# Editing a minibinder against a bacterial VapC family toxin

The binder covered a largely nonpolar surface of a bacterial VapC family toxin, from a type II toxin-antitoxin system. A target strand ran through this site, offering backbone hydrogen bonds, with helices on either side.

Target sequence: MFAEVITYAELVEITESALQLRQAYIDYGVVTQKSMLDGLHVALASVAGCTMIVSWNFKHIVHFQKIPLYRAINVIKGYSQLDIYSPLEVINYEG

Starting binder, 65 residues: MKKFLKLVAKHLDTDEMIAQVRDRGETVDLIVFFKGRYEYAILPEDATEKEIGEALEKLKEKLQQ

Predicted complex (target, then binder):
Amino acid sequence: MFAEVITYAELVEITESALQLRQAYIDYGVVTQKSMLDGLHVALASVAGCTMIVSWNFKHIVHFQKIPLYRAINVIKGYSQLDIYSPLEVINYEG
Amino acid sequence: MKKFLKLVAKHLDTDEMIAQVRDRGETVDLIVFFKGRYEYAILPEDATEKEIGEALEKLKEKLQQ
């Protein structure tokens, strides 16, 4: 049985697309100098087709006003839905 | 998928750790970022909670080296 491994080429493509998506977040004003790395994490997850981000970072990632904006920009740029939750929301979810 | 998310949530120690979960169907990718570095694990979708927890602890050990 072979384990699948992400190739270097796939990693490079994901990174370049994520930088472009983060630039859109910057252009729309969701990401600023204070949140450049946090914006990249959201962009990486979006481009990679992740189902969910889980983080305690309430300031810049699990942020009430930013989450709907990230999701709207993702739709505009053609990326899938991405859920963004804190560990508390995930652990206490019953459904 | 629920067990993967539950174990990820339980294993995030600080606000400097960010987890991303990707469901590929037969496998699930777990990616953890810490201070600009990342590690990942690819697990079968039917992995046990023990196996998921062990994989997550190994990722965290690598990130802290």

The binder's first strand paired with the target between Thr51 and Val54, and its side chains reached the target helix bearing His41, Leu44 and Ala45. The binder's first helix lay against target Pro87, Val90 and Ile91, and the intervening loop passed target Trp56.

All structures and binding effects here were computed, and none was measured. Each step edited the current lead, initially the starting binder, and was compared with it.

## Step 1: Ala19

The first edit put serine in place of Ala19, whose backbone hydrogen-bonded to that of target Val54. The predicted effect was negative, and the edit was dropped. The variant could not be placed reliably on the target. A hydroxyl may be hard to satisfy beside these closely paired strands.

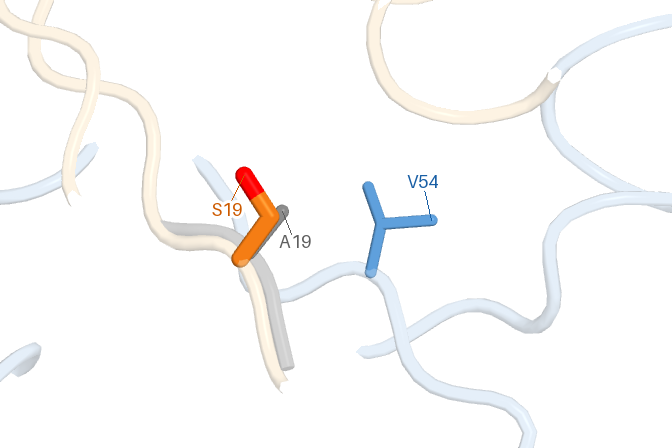
Serine in place of binder Ala19 near target Val54, with the old side chain gray, the new one orange and target residues blue. Only one of the repeated predictions is pictured each time, with dashes for its possible hydrogen bonds; the discussion ignores those that don't recur across predictions.

## Step 2: Lys10 and Tyr38

Isoleucine went in place of Lys10, which rested against target Ile91, and valine in place of Tyr38, which grazed target Leu11. The modelled interface deteriorated sharply, and both edits were discarded. No dependable binding arrangement emerged, and this step alone could not apportion the blame.

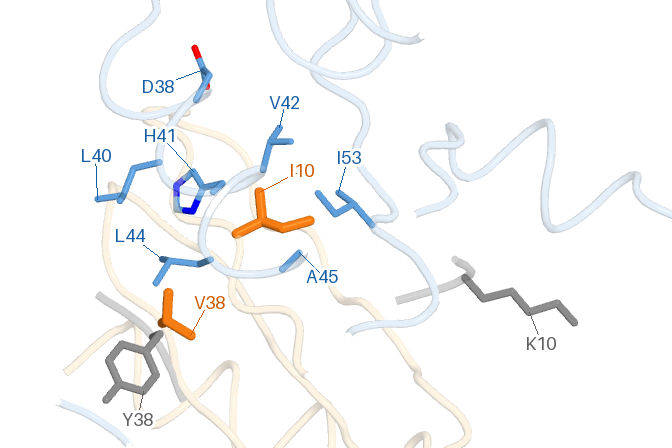
Isoleucine in place of binder Lys10 and valine in place of Tyr38, overlaid on the earlier pose, with target residues including His41, Leu44 and Ala45.

## Step 3: Leu12 and Thr14

This step put isoleucine in place of Leu12 and serine in place of Thr14, both in the binder's loop. Leu12 touched target Val54 and Pro87 and made a backbone hydrogen bond to target Trp56, which Thr14 only brushed.

The modelled interface improved, and the variant became the current lead. Ile12 kept the hydrogen bond and the Pro87 contact but left Val54, while Ser14 remained marginal. These contacts did not explain the gain, and neither edit could be credited alone.

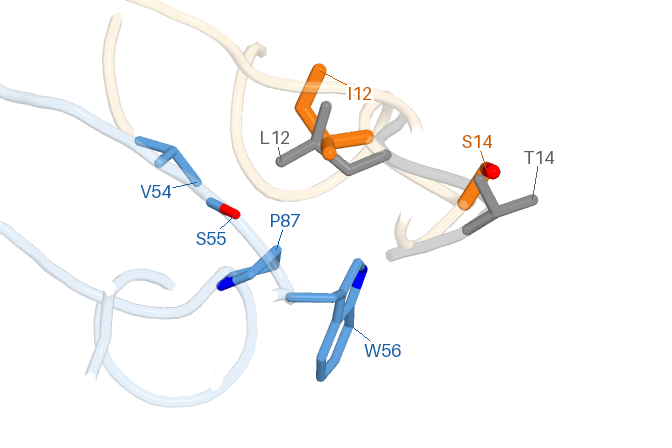
Isoleucine in place of binder Leu12 and serine in place of Thr14, with target Val54, Ser55, Trp56 and Pro87.

## Step 4: Ile12

Next came valine in place of Ile12, the residue contacting target Trp56 and Pro87. The predicted effect was neutral, so isoleucine stayed. Valine preserved both interactions, suggesting that isoleucine's extra carbon contributed little.

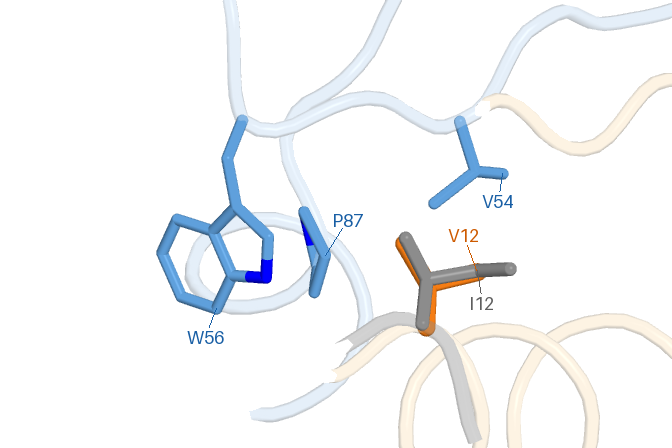
Valine in place of binder Ile12, with target Val54, Trp56 and Pro87.

## Step 5: Gln20

Phenylalanine was tried in place of Gln20, a strand residue that hydrogen-bonded to the backbone of target His41 and touched target Ala45. The predicted effect was positive, and the edit was carried forward.

The ring nestled against target His41, Ala45 and Ile53. Binder Tyr38 also gained a hydrogen bond to His41 and contacts with it and target Leu44. Covering this mostly hydrophobic patch was probably worth more than glutamine's hydrogen bond.

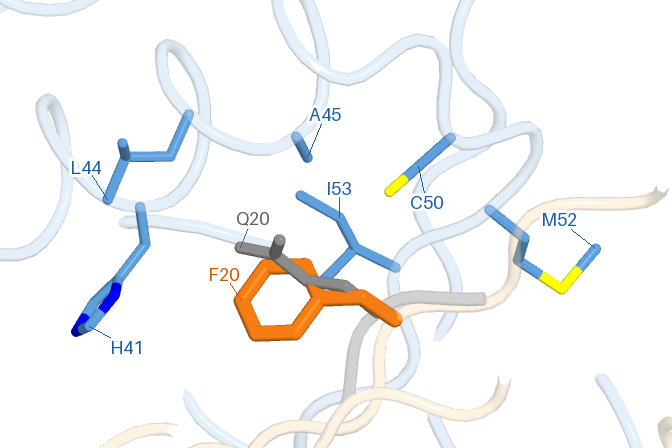
Phenylalanine in place of binder Gln20, with target residues including His41, Ala45 and Ile53.

## Step 6: Arg24

Tyrosine went in place of Arg24, a loop residue just within reach of target Val5. The modelled interface was essentially unchanged, and the edit was not kept. Tyrosine found no lasting partner, as might be expected at the periphery. Binder Tyr38 lost its packing against target His41 without apparent cost.

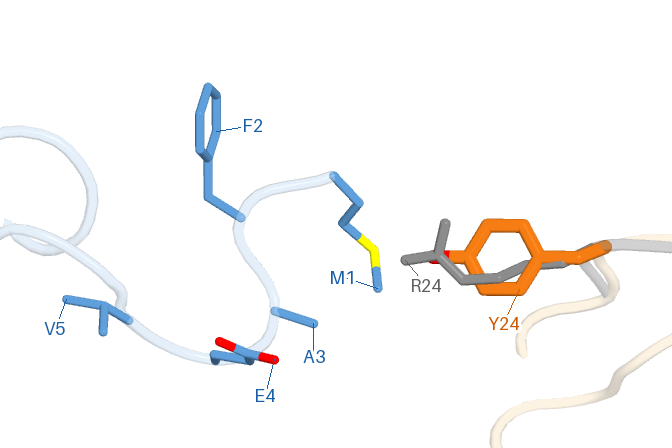
Tyrosine in place of binder Arg24, with target Met1 through Val5.

## Step 7: Tyr38

This edit put glutamine in place of Tyr38, which by then hydrogen-bonded to target His41 and leaned on it and target Leu44. The modelled interface improved, giving a new current lead.

Gln38 lay against target Leu11 and Val12 and hydrogen-bonded to the Val12 backbone. Binder Phe20 gained target Leu44 and Cys50, and binder Ile31 reached Val12. The slimmer side chain plausibly made room for Phe20 while its amide secured the target loop.

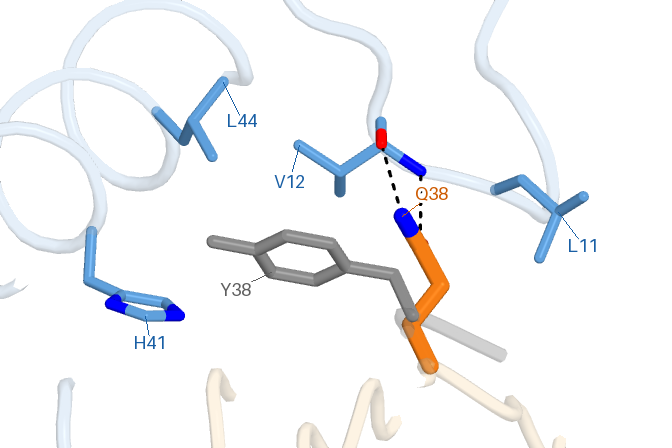
Glutamine in place of binder Tyr38, with target Leu11, Val12, His41 and Leu44.

## Step 8: Asp15

Arginine was tested in place of Asp15, which now only skimmed target Trp56. The prediction hardly moved, and aspartate remained. Arginine's contact was equally faint, so charge seemed to matter little here.

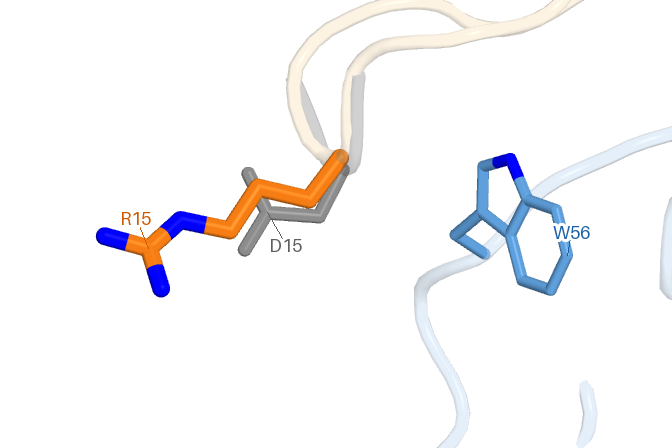
Arginine in place of binder Asp15, beside target Trp56.

## Step 9: Lys2 and Ile18

Glutamine went in place of Lys2, which touched target Tyr93, and lysine in place of Ile18, which sat against target His41 and Ser55. Together their predicted effect was negative, and neither was retained.

Gln2 added a hydrogen bond to the Tyr93 backbone, while Lys18 added one to His41 and reached target Ile61. However, binder Gln38 lost target Leu11 and its bond to target Val12, and binder Ile31 moved from Val12 to target Phe2. Loosening that loop may have outweighed the gains, though the responsible edit was not isolated.

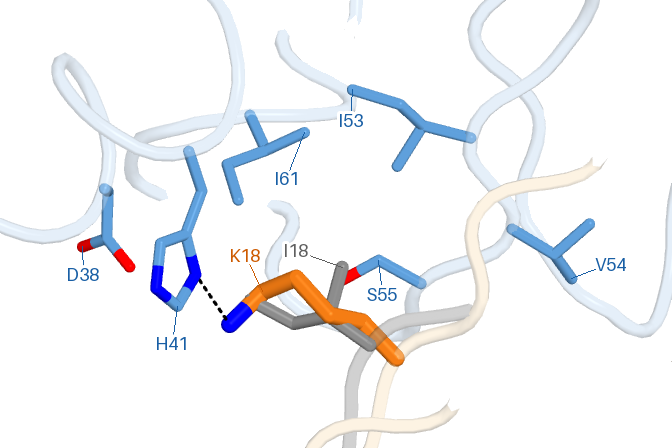
Lysine in place of binder Ile18, with target residues including His41, Ser55 and Ile61.

## Step 10: Met17

The edit was glycine in place of Met17, a strand residue in light contact with target Val54 and Ser55. The modelled interface deteriorated, so methionine stayed.

Glycine only grazed Ser55. Binder Val8 gained Val54 and binder Asp23 bonded to target Thr51, but binder Lys2 and Lys6 lost their hold on target Tyr93, and Lys6 also left target Ile91. Glycine's flexibility may have unsettled the strand and shifted the helix.

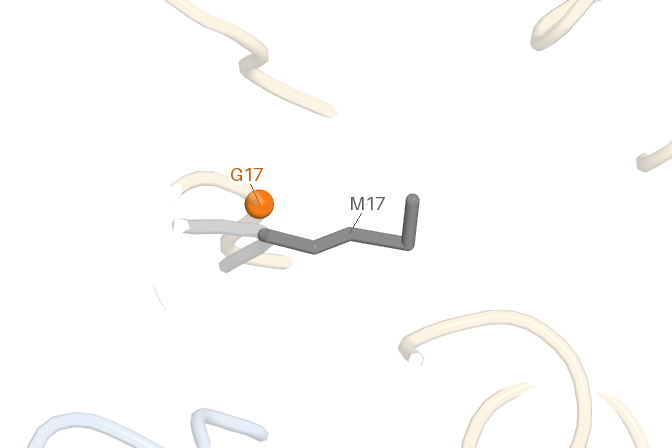
Glycine in place of binder Met17, with no target residue near enough to be drawn.

## Step 11: Phe20

Methionine was tried in place of Phe20, which now contacted target Val12, His41, Leu44, Ala45, Cys50 and Ile53. The predicted effect was negligible, and phenylalanine was kept. Methionine retained only His41, Ala45 and Cys50, suggesting that hydrophobic bulk mattered more than an aromatic ring.

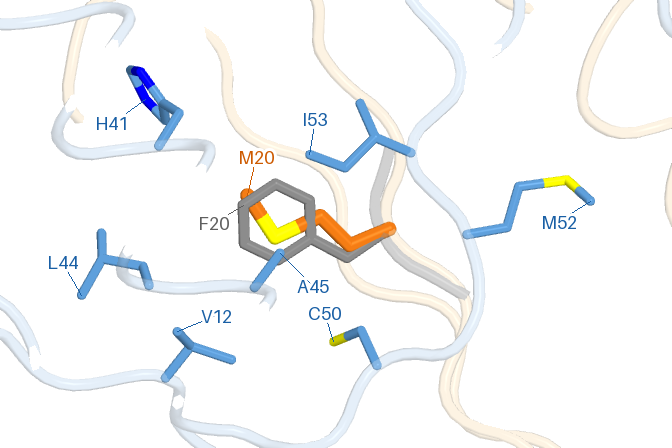
Methionine in place of binder Phe20, with target residues including His41, Ala45, Cys50 and Ile53.

## Step 12: Ile42

Asparagine went in place of Ile42, a third-strand residue at the fringe of target Glu10. The predicted effect was negative, and the edit was set aside. Asparagine made no persistent target contact, and the distant contacts shifted just as in step 10. Since asparagine suits strands less well than isoleucine, the cause may have lain in the binder's own fold.

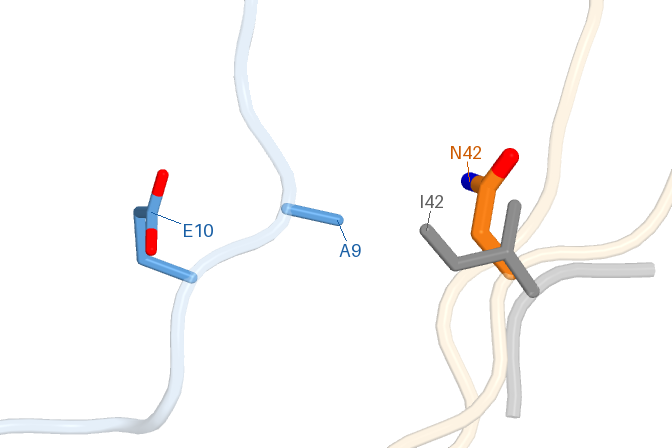
Asparagine in place of binder Ile42, with target Ala9 and Glu10.

## Step 13: Lys10

Isoleucine in place of Lys10, the helix residue against target Ile91, was now tested alone. The predicted effect was strongly negative, and lysine stayed. Again no reliable pose emerged, so this edit could have accounted for step 2. A beta-branched side chain may fit this helix position poorly, despite its hydrophobic neighbour on the target.

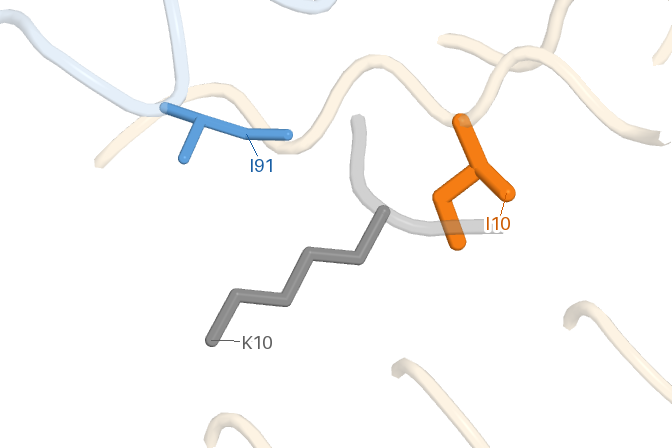
Isoleucine in place of binder Lys10, overlaid on the earlier pose beside target Ile91.

## Step 14: Ala19

This step put arginine in place of Ala19, still paired with the backbone of target Val54. The modelled interface deteriorated severely, and the edit was rejected. As with serine, the binder's placement became uncertain. Both results suggested a tight, nonpolar space, with a long charged side chain the greater intrusion.

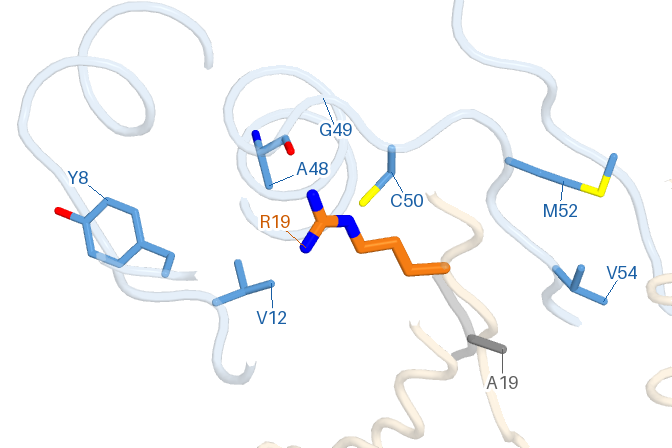
Arginine in place of binder Ala19, overlaid on the earlier pose, with target residues including Tyr8, Met52 and Val54.

## Step 15: Asp23

Asparagine went in place of Asp23, which lay just within reach of target Thr51. The modelled interface held about level, and the current lead stood. Asn23 made a backbone hydrogen bond to Thr51 and binder Val8 gained target Val54, while binder Lys6 and Lys10 left target Ile91 and Lys6 lost its bond to target Tyr93. These changes may have cancelled out.

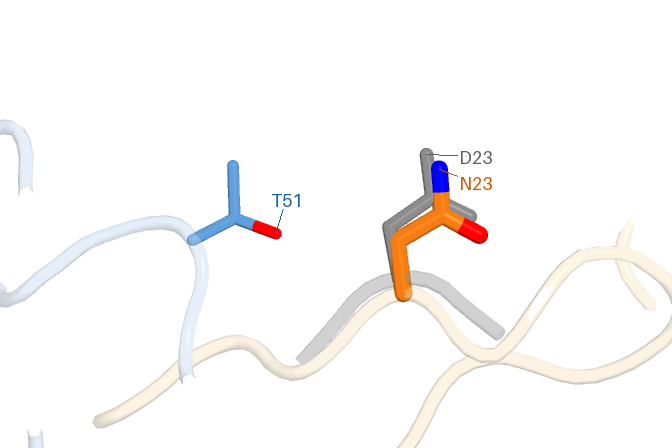
Asparagine in place of binder Asp23, beside target Thr51.

## Step 16: Arg22

Leucine was tried in place of Arg22, which hydrogen-bonded to the backbone of target Ala48 and lay along target Gly49 and Cys50. The predicted effect was negative, and arginine was retained.

Leucine kept only Cys50, and a backbone hydrogen bond to target Thr51 passed from binder Val21 to Asp23. Arginine's reach and hydrogen-bond donors probably suited the end of this target helix, where backbone carbonyls are available.

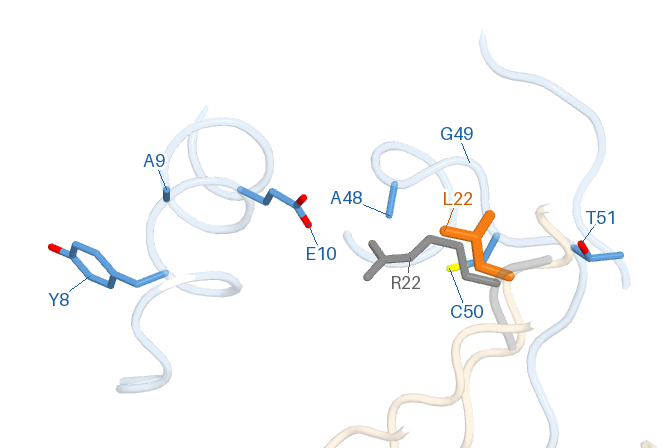
Leucine in place of binder Arg22, with target residues including Ala48, Gly49, Cys50 and Thr51.

## The resulting design

The best design came from step 7 and carried Ile12, Ser14, Phe20 and Gln38. Its modelled interface was confidently placed and greatly improved over the start.

Final binder: MKKFLKLVAKHIDSDEMIAFVRDRGETVDLIVFFKGRQEYAILPEDATEKEIGEALEKLKEKLQQ

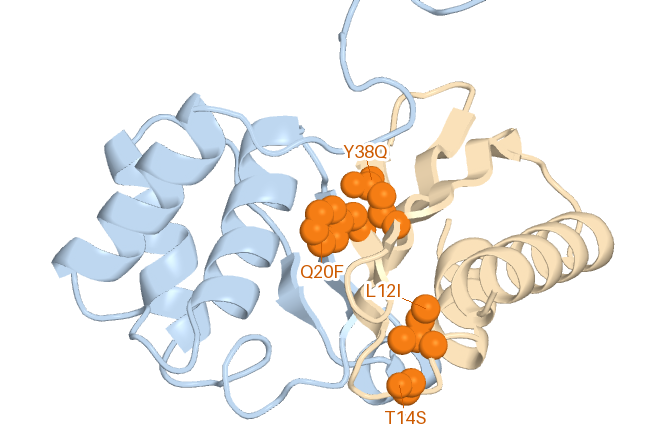
The final complex, with the target pale blue, the binder pale orange and side chains differing from the start as orange spheres.

## What this target wants from a binder

The predictions favored a binder strand paired with target Thr51, Met52 and Val54 through binder Ala19 and Val21. Along it, they favored alanine at 19, a large hydrophobic residue such as phenylalanine or methionine at 20, and arginine at 22 to reach the target Ala48 backbone. Glutamine was preferred to tyrosine at binder position 38, where it engaged target Leu11 and Val12.

On the other flank, isoleucine or valine at binder position 12 served against target Pro87. The binder helix set Leu5 against target Met52, Ala9 against target Pro87, Val90 and Ile91, and Lys10 against Ile91, while Lys6 formed a salt bridge with target Glu94. Of these helix positions, only 10 was varied.

The predictions argued most strongly against isoleucine at binder position 10 and arginine at 19. They also disfavored serine at 19, leucine at 22, and glutamine at 2 combined with lysine at 18. Glycine at 17 and asparagine at 42 were unfavorable too, a reminder that strand residues with little target contact may still support the interface.